# Substitutions in a minibinder against a NUDIX domain-containing protein

Our target is a NUDIX domain-containing protein: MPPHASHSSGILLFRFQDSRLQMFLVHPGGPFWENRDENAWSIPKGLMEGDENPLQAARREFREETGFDIDGEFLDLGMVRQPSGKMIHAYALQKDLDEKMVVSNKFSLEWPKKSGIVKEYPEIDRAAWLNSEQGKKKIHKGQIAFIDRLVEMLGGGTKGREESVRLENKLSPTEMHRSISSKPSKQLKLTNWSNDHDSK

We start from this minibinder: PMERAEAIARLRRLIRERVEQFVAQDRDDNAEEFGKDVARIADFLLDMPPEELRAELAGMDETYRELLGEGLRAVLAA

Computed backbone of the complex, before any changes:
């Protein structure tokens, strides 16, 4: 598989448990990754295929990597450019799932090389709900921006509200229902700015 | 000295070529999936400061060093 693919898409699931934000991240399988934890985790993501738009690709890859079909009111977290030149487009969705029910595709690899021993490795060997502090510690450094953007969107008080710190205590997810207006009234409506957000 | 962007493009090309050779020589049927893994590894390593990347290369499993080492050294030199 060549690294020429320039666009991946993925989904950052989030939930609130005991009023605390948690984010769903996955850990890659295989001999390189099995003893690595910090900066090794990722949102579920993968390359766009065929004529998919980014959200279609993100949903397909989420299903392929976790076994879960997800749908709802997605926030557009925009794009980041990785050091390798790869672009990642991410979406966020408020949705709960049982990480112990994740079912991952597998790949086979002769390991060690030239040993004649072929092993199977899951593409994803771990999945977890992590608070933002742990999430930023475990996620690829190039994806930390997605966590920061989600926290900013859900925090509410920093997006141009200049009134006071009092507004920063407001629970934005419950009150964010409309920005782009395309949506049902879940608390997640801050997508009208996403294209400009990523093009810088 | 090669520009960093050019070195990264070369790294990506080398990964493709070497993964295909690696799989063909040992009759592995998973070139696409293994290539995705190697590309993910490269992306992980390129997030590191240069001194950390040098340490990673020195301790890297020989199989991955064979696939990634030349390209990553070119990036470090850029």
């Amino acid at each position: 598989m060549p690294p020429h693919a320039s666009h991946s898409s993925g989904i950052l699931l989030f939930r609130f448990q005991d009023s605390r934000l948690q984010m769903f991240l996955v850990h890659p399988g295989g001999p390189f990754w099995e003893n690595r934890d910090e900066n090794a985790w990722s949102i579920p993501k993968g390359l766009m295929e065929g004529d998919e738009n980014p959200l279609q690709a993100a949903r397909r890859e989420f299903r392929e990597e976790t076994g879960f079909d997800i749908d709802g009111e997605f926030l557009d977290l925009g794009m980041v450019r990785q050091p390798s030149g790869k672009m990642i487009h991410a979406y966020a969705l408020q949705k709960d799932l049982d990480e112990k029910m994740v079912v991952s595709n597998k790949f086979s690899l002769e390991w060690p090389k030239k040993s004649g021993i072929v092993k199977e490795y899951p593409e994803i060997d771990r999945a977890a709900w992590l608070n933002s502090e742990q999430g930023k510690k475990k996620i690829h450094k190039g994806q930390i921006a997605f966590i920061d953007r989600l926290v900013e969107m859900l925090g509410g008080g920093t997006k141009g509200r200049e009134e006071s710190v009092r507004l920063e205590n407001k629970l934005s997810p419950t009150e964010m229902h409309r920005s782009i207006s395309s949506k049902p009234s879940k608390q997640l409506k801050l997508t009208n700015w996403s294209n400009d957000h990523d093009s810088k | 000295p090669m520009e960093r962007a050019e070195a990264i493009a070369r790294l990506r090309r080398l990964i493709r070529e070497r993964v295909e050779q690696f799989v063909a020589q040992d009759r592995d049927d998973n070139a696409e999936e293994f290539g995705k893994d190697v590309a993910r590894i490269a992306d992980f390593l390129l997030d590191m400061p240069p001194e950390e990347l040098r340490a990673e290369l020195a301790g890297m499993d020989e199989t991955y060093r064979e696939l990634l080492g030349e390209g990553l050294r070119a990036v470090l030199a850029a």

Every structure and binding effect here is a model prediction, so experiments might tell a different story.

## 1. Aspartate 37 to histidine

We begin in the binder's second helix with aspartate 37 to histidine, which is expected to help a great deal. The aspartate hydrogen-bonds to the target's Trp33. Histidine instead bonds to the backbone of target Gly29 and rests against Gly30 and Phe107. A ring that can both donate a hydrogen bond and cover nonpolar surface probably suits this spot better than a carboxylate does. This mutant becomes the parent sequence, our basis for comparison until something improves on it.

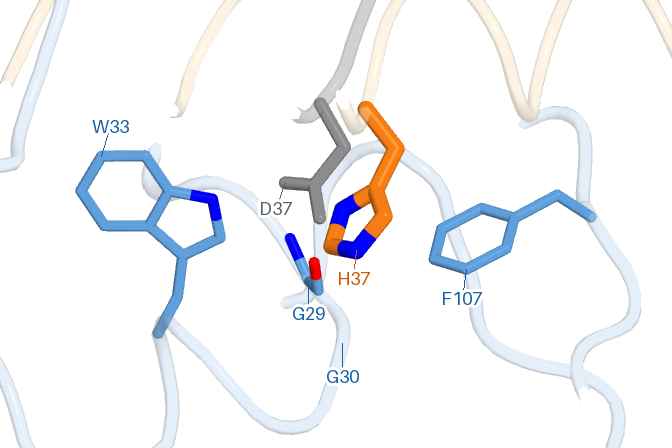
Aspartate 37 (gray) to histidine (orange), with target Gly29, Gly30, Trp33 and Phe107 in blue. Each close-up shows one of several predicted models, with close polar atoms joined by dashes; the description keeps to bonds found in a majority of the models.

## 2. Positions 3, 30 and 64

Together, glutamate 3 to serine, asparagine 30 to aspartate and tyrosine 64 to leucine are expected to hurt badly. Binder position 3 has no lasting contact either way, and position 30 only grazes the target. Leu64 still meets the target's Phe32 and Trp111, but may fit them less well than an aromatic ring, although this mutant cannot separate the effects.

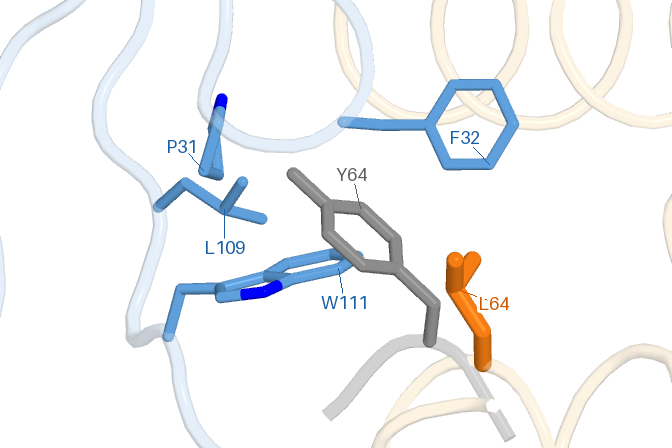
Tyrosine 64 to leucine, beside target Pro31, Phe32, Leu109 and Trp111.

## 3. Positions 12, 41 and 61

Next come arginine 12 to aspartate, isoleucine 41 to phenylalanine and aspartate 61 to tyrosine, and we expect them to hurt severely. In the parent sequence, Arg12 brushes the target, Ile41 lies against target Phe32 and Trp33, and Asp61 meets target Trp111. The mutant cannot be placed reliably, so crowding by the larger Phe41 is only a guess.

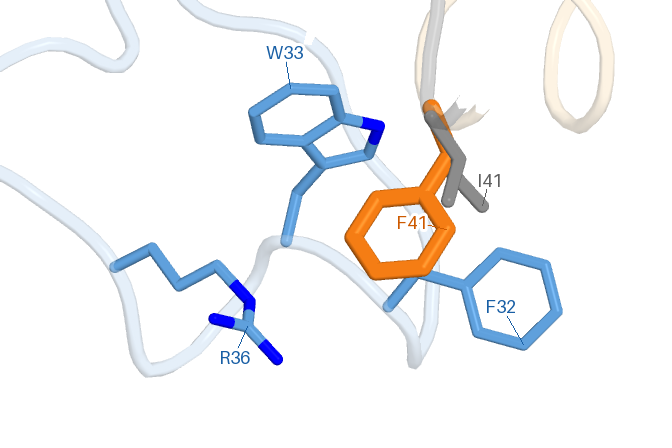
Isoleucine 41 to phenylalanine, with target Phe32, Trp33 and Arg36.

## 4. Phenylalanine 44 to glutamate

On its own, phenylalanine 44 to glutamate is expected to hurt greatly. The ring nestles against the target's Phe32, Trp33 and Arg36. Glutamate keeps the Trp33 contact and hydrogen-bonds to target His140, but leaves the others as the binder shifts. A new polar bond seems poor payment for that lost aromatic contact.

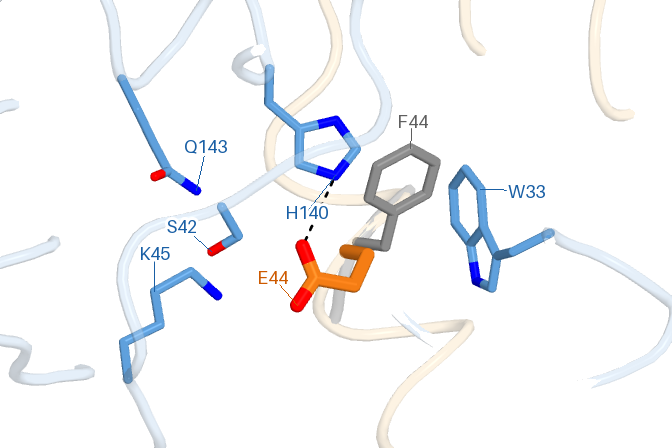
Phenylalanine 44 to glutamate near target Trp33 and His140, with the old binder overlaid on the new pose.

## 5. Positions 36, 47 and 64

Now take lysine 36 to arginine, aspartate 47 to tryptophan and tyrosine 64 to aspartate, a set expected to hurt heavily. The binder's Lys36 forms salt bridges with target Glu61, Glu64 and Glu123, while its Asp47 hydrogen-bonds to target Gln82, His140 and the Ser84 backbone. No trustworthy arrangement emerges for the mutant. Bulk in that polar network could be responsible, as could a charge replacing the ring of binder Tyr64.

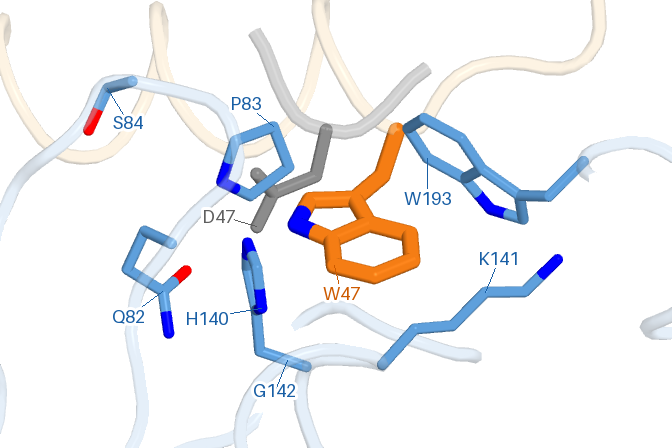
Aspartate 47 to tryptophan, with target Gln82, Pro83, Ser84 and His140.

## 6. Arginine 4 to lysine

In the first helix, arginine 4 to lysine is expected to make little difference. Arginine hydrogen-bonds to the backbone of target Pro83, whereas lysine finds no stable partner. That bond appears dispensable, and we keep the parent sequence.

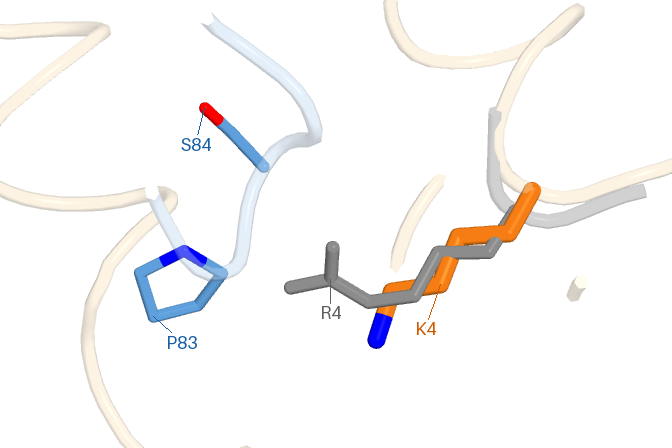
Arginine 4 to lysine, near target Pro83 and Ser84.

## 7. Phenylalanine 34 to glycine

What about phenylalanine 34 to glycine? It is expected to hurt. The ring covers the target's Phe107 and Leu109, while glycine scarcely reaches Phe107. Lost hydrophobic contact is the likely cost, and glycine may also loosen the helix.

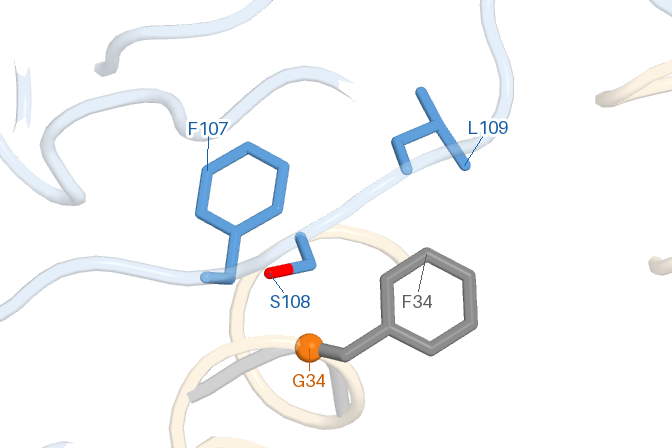
Phenylalanine 34 to glycine, opposite target Phe107, Ser108 and Leu109.

## 8. Positions 32, 33 and 40

With glutamate 32 to valine, glutamate 33 to histidine and arginine 40 to leucine, we expect essentially no change. Val32 removes a negative charge near target Glu49 and Glu64, and His33 replaces repulsion from target Glu123 with a hydrogen bond. Leu40 trades a salt bridge to target Glu65 for contact with the target's Pro28 and Trp33. These effects may cancel, or each may be small.

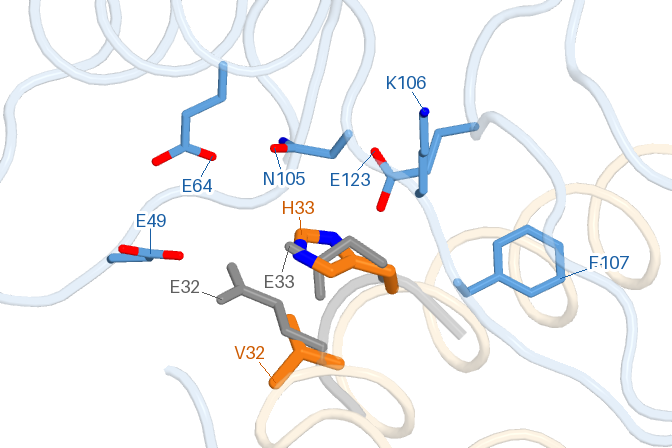
Glutamate 33 to histidine and glutamate 32 to valine, with target Glu49, Glu64, Phe107 and Glu123.

## 9. Glutamate 32 to methionine

Glutamate 32 to methionine is expected neither to help nor to hurt. The like charge near target Glu49 and Glu64 disappears again, and methionine makes no persistent contact. That repulsion apparently costs little.

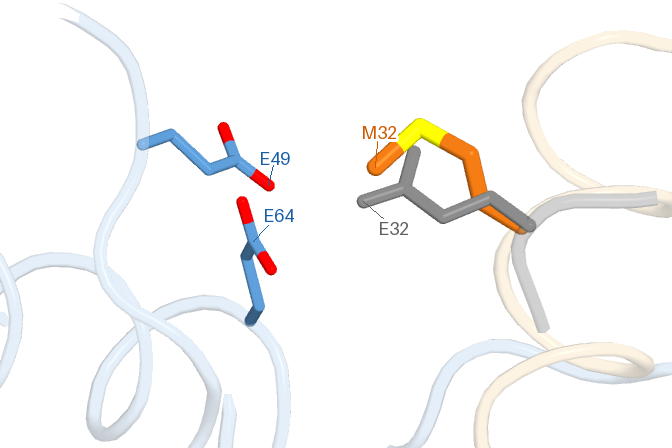
Glutamate 32 to methionine, near target Glu49 and Glu64.

## 10. Glutamate 33 to arginine

Reversing a charge, glutamate 33 to arginine, leaves expected binding about where it is. Arginine stays against target Asn105 and Phe107 and turns the repulsion from target Glu123 into a salt bridge. That looks favorable, and the contacts do not explain why no benefit follows.

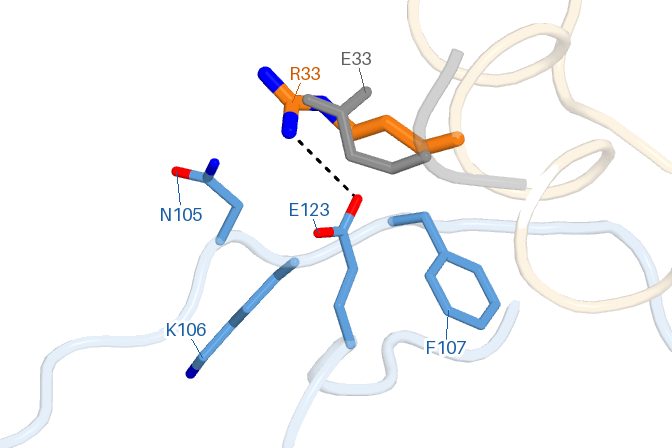
Glutamate 33 to arginine, among target Asn105, Lys106, Phe107 and Glu123.

## 11. Positions 37, 41 and 56

This mutant combines histidine 37 to methionine, isoleucine 41 to glutamine and glutamate 56 to aspartate, which are expected to hurt a great deal. Without a dependable placement, we can only reason from the parent sequence. Methionine cannot reproduce histidine's bond to target Gly29, glutamine is polar where target Phe32 and Trp33 offer rings, and the shorter aspartate may miss the salt bridge to target Arg36.

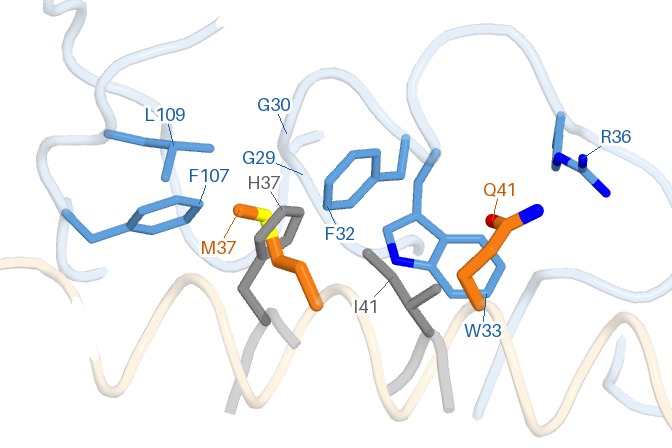
Histidine 37 to methionine and isoleucine 41 to glutamine, with target Gly29, Phe32, Trp33 and Phe107.

## 12. Arginine 40 to glutamate

From arginine 40 to glutamate we expect no real effect. Arginine pairs with the target's Glu65, while glutamate pairs with its Lys45 and Lys86. Both charges are within reach, which may explain the tolerance.

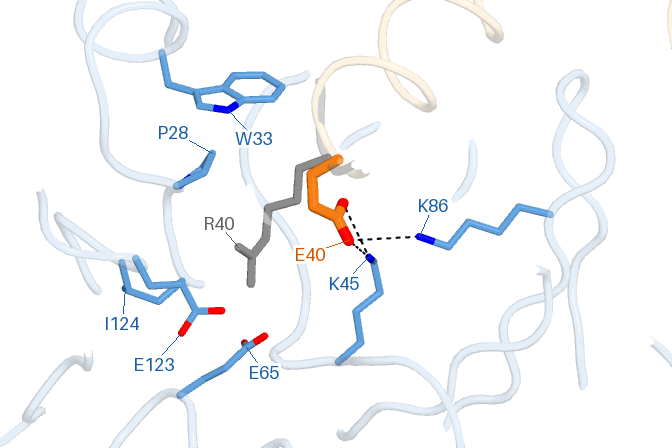
Arginine 40 to glutamate, with target Lys45, Glu65 and Lys86.

## 13. Positions 28, 33 and 37

Aspartate 28 to tryptophan, glutamate 33 to valine and histidine 37 to tryptophan are jointly expected to hurt. Position 28 gives up a hydrogen bond to the target's Ser108 backbone and meets its Glu110, while Val33 remains against target Phe107 and Glu123. Trp37 keeps the bond to target Gly29 and spreads onto the target's Pro31, Phe32, Trp33, Leu109 and Trp111. But the binder shifts, and its Lys36 loses target Glu64. The added bulk may disturb the fit, though we cannot blame any single substitution.

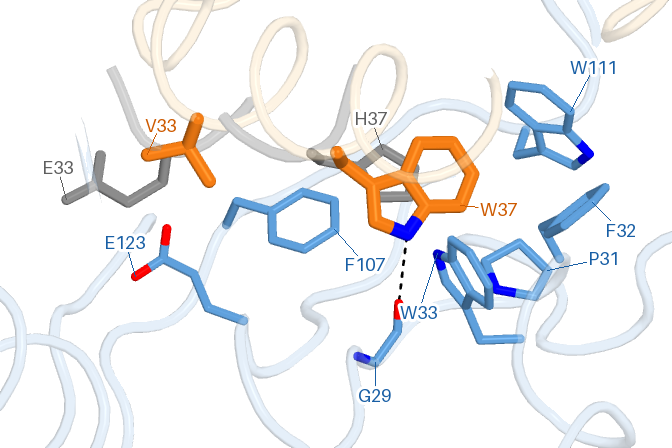
Histidine 37 to tryptophan and glutamate 33 to valine, with target Gly29, Trp33, Phe107 and Glu123.

## 14. Asparagine 30 to aspartate

Taken alone, asparagine 30 to aspartate is expected to be neutral. Asparagine skims target Lys106 and Phe107, whereas aspartate settles against Phe107 and hydrogen-bonds to target Ser108, with no evident reward. This suggests that mutant 2's trouble lies in its other substitutions, most plausibly at binder position 64.

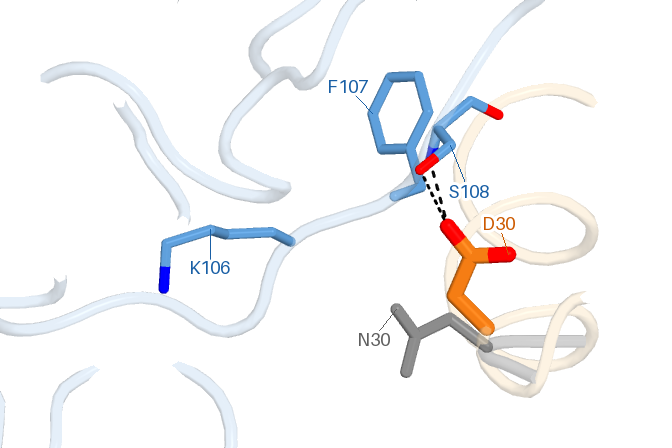
Asparagine 30 to aspartate, beside target Lys106, Phe107 and Ser108.

## 15. Positions 28, 29 and 34

Now consider aspartate 28 to alanine, aspartate 29 to glycine and phenylalanine 34 to tryptophan, which together are expected to help greatly. Ala28 exchanges a hydrogen bond with target Ser108 for contact with target Leu109. Position 29, previously unengaged, now bonds backbone to backbone with Ser108, and Trp34 covers target Phe107 and Leu109 as phenylalanine does.

Nearby, binder Arg27 gains backbone pairing and a salt bridge with target Glu110, and binder Phe22 reaches Leu109. Perhaps smaller residues let the loop lie along the target's strand while the larger ring covers its nonpolar side chains, but the credit belongs to the set. It joins His37 in the new parent sequence.

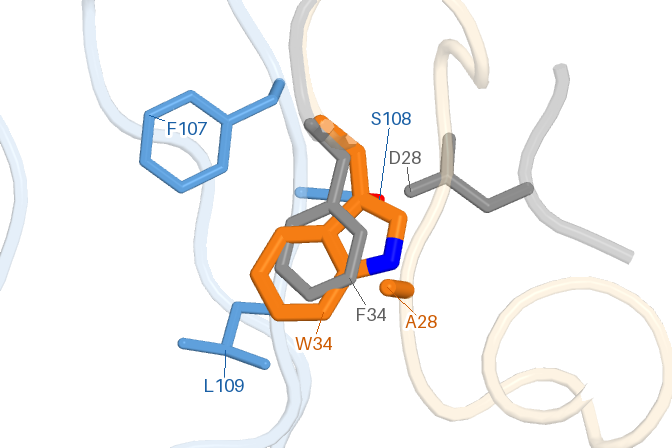
Phenylalanine 34 to tryptophan and aspartate 28 to alanine, with target Phe107, Ser108 and Leu109.

## 16. Positions 43, 46 and 62

We expect aspartate 43 to asparagine, leucine 46 to glutamate and glutamate 62 to arginine to hurt severely. Asn43 loses the salt bridge to target Lys86, although Glu46 forms one while staying against target Ser84. Arg62 abandons the target's Lys113 and Lys114, plausibly through repulsion. The binder also moves, and its Arg27 lets go of target Glu110, so the damage may extend beyond the substituted sites.

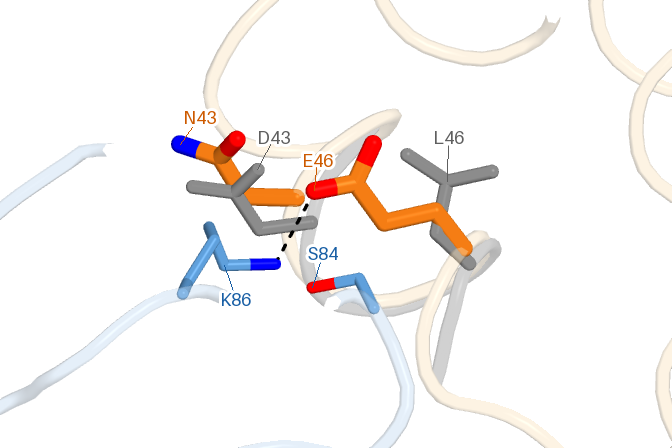
Leucine 46 to glutamate and aspartate 43 to asparagine, beside target Ser84 and Lys86.

## 17. Aspartate 47 to glycine

Changing aspartate 47 to glycine is expected to hurt badly. Aspartate hydrogen-bonds to the target's His140 and Ser84 backbone, while glycine retains only a glancing contact with target Pro83. The binder shifts and loses contacts with target Leu109 and Glu110, suggesting that Asp47 helps hold the whole interface in register.

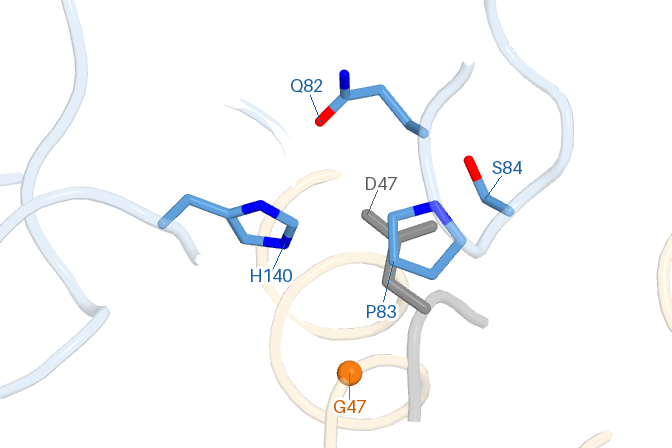
Aspartate 47 to glycine, with target Gln82, Pro83, Ser84 and His140.

## What this target wants

The best design overall is mutant 15, carrying Ala28, Gly29, Trp34 and His37, and it is predicted to bind far better than the start: PMERAEAIARLRRLIRERVEQFVAQDRAGNAEEWGKHVARIADFLLDMPPEELRAELAGMDETYRELLGEGLRAVLAA

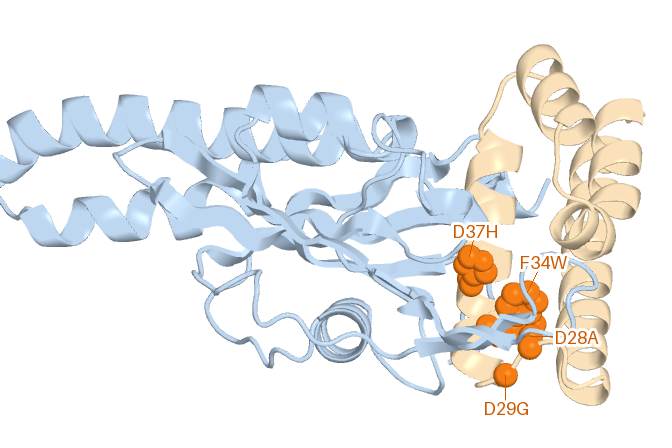
The final complex, with the target pale blue, the binder pale orange and side chains that differ from the start as orange spheres.

The predictions favor an interface built on the binder's second helix. Single substitutions support histidine at 37 beside target Gly29, a large aromatic at 34 over target Phe107 and Leu109, phenylalanine at 44 against target Phe32 and Trp33, and aspartate at 47 bonding to target Ser84 and His140. With less certainty, combined substitutions favor small residues at 28 and 29 alongside Trp34, isoleucine at 41, tyrosine at 64, and acids at 43 and 62 facing the target's lysines.

They argue against glycine at binder positions 34 or 47 and against an acid at 44, while adjusting charges at 32, 33 or 40 brings little. Be wary, too, of extra contacts that come with a displaced binder, because every mutant that shifts here is predicted to bind worse.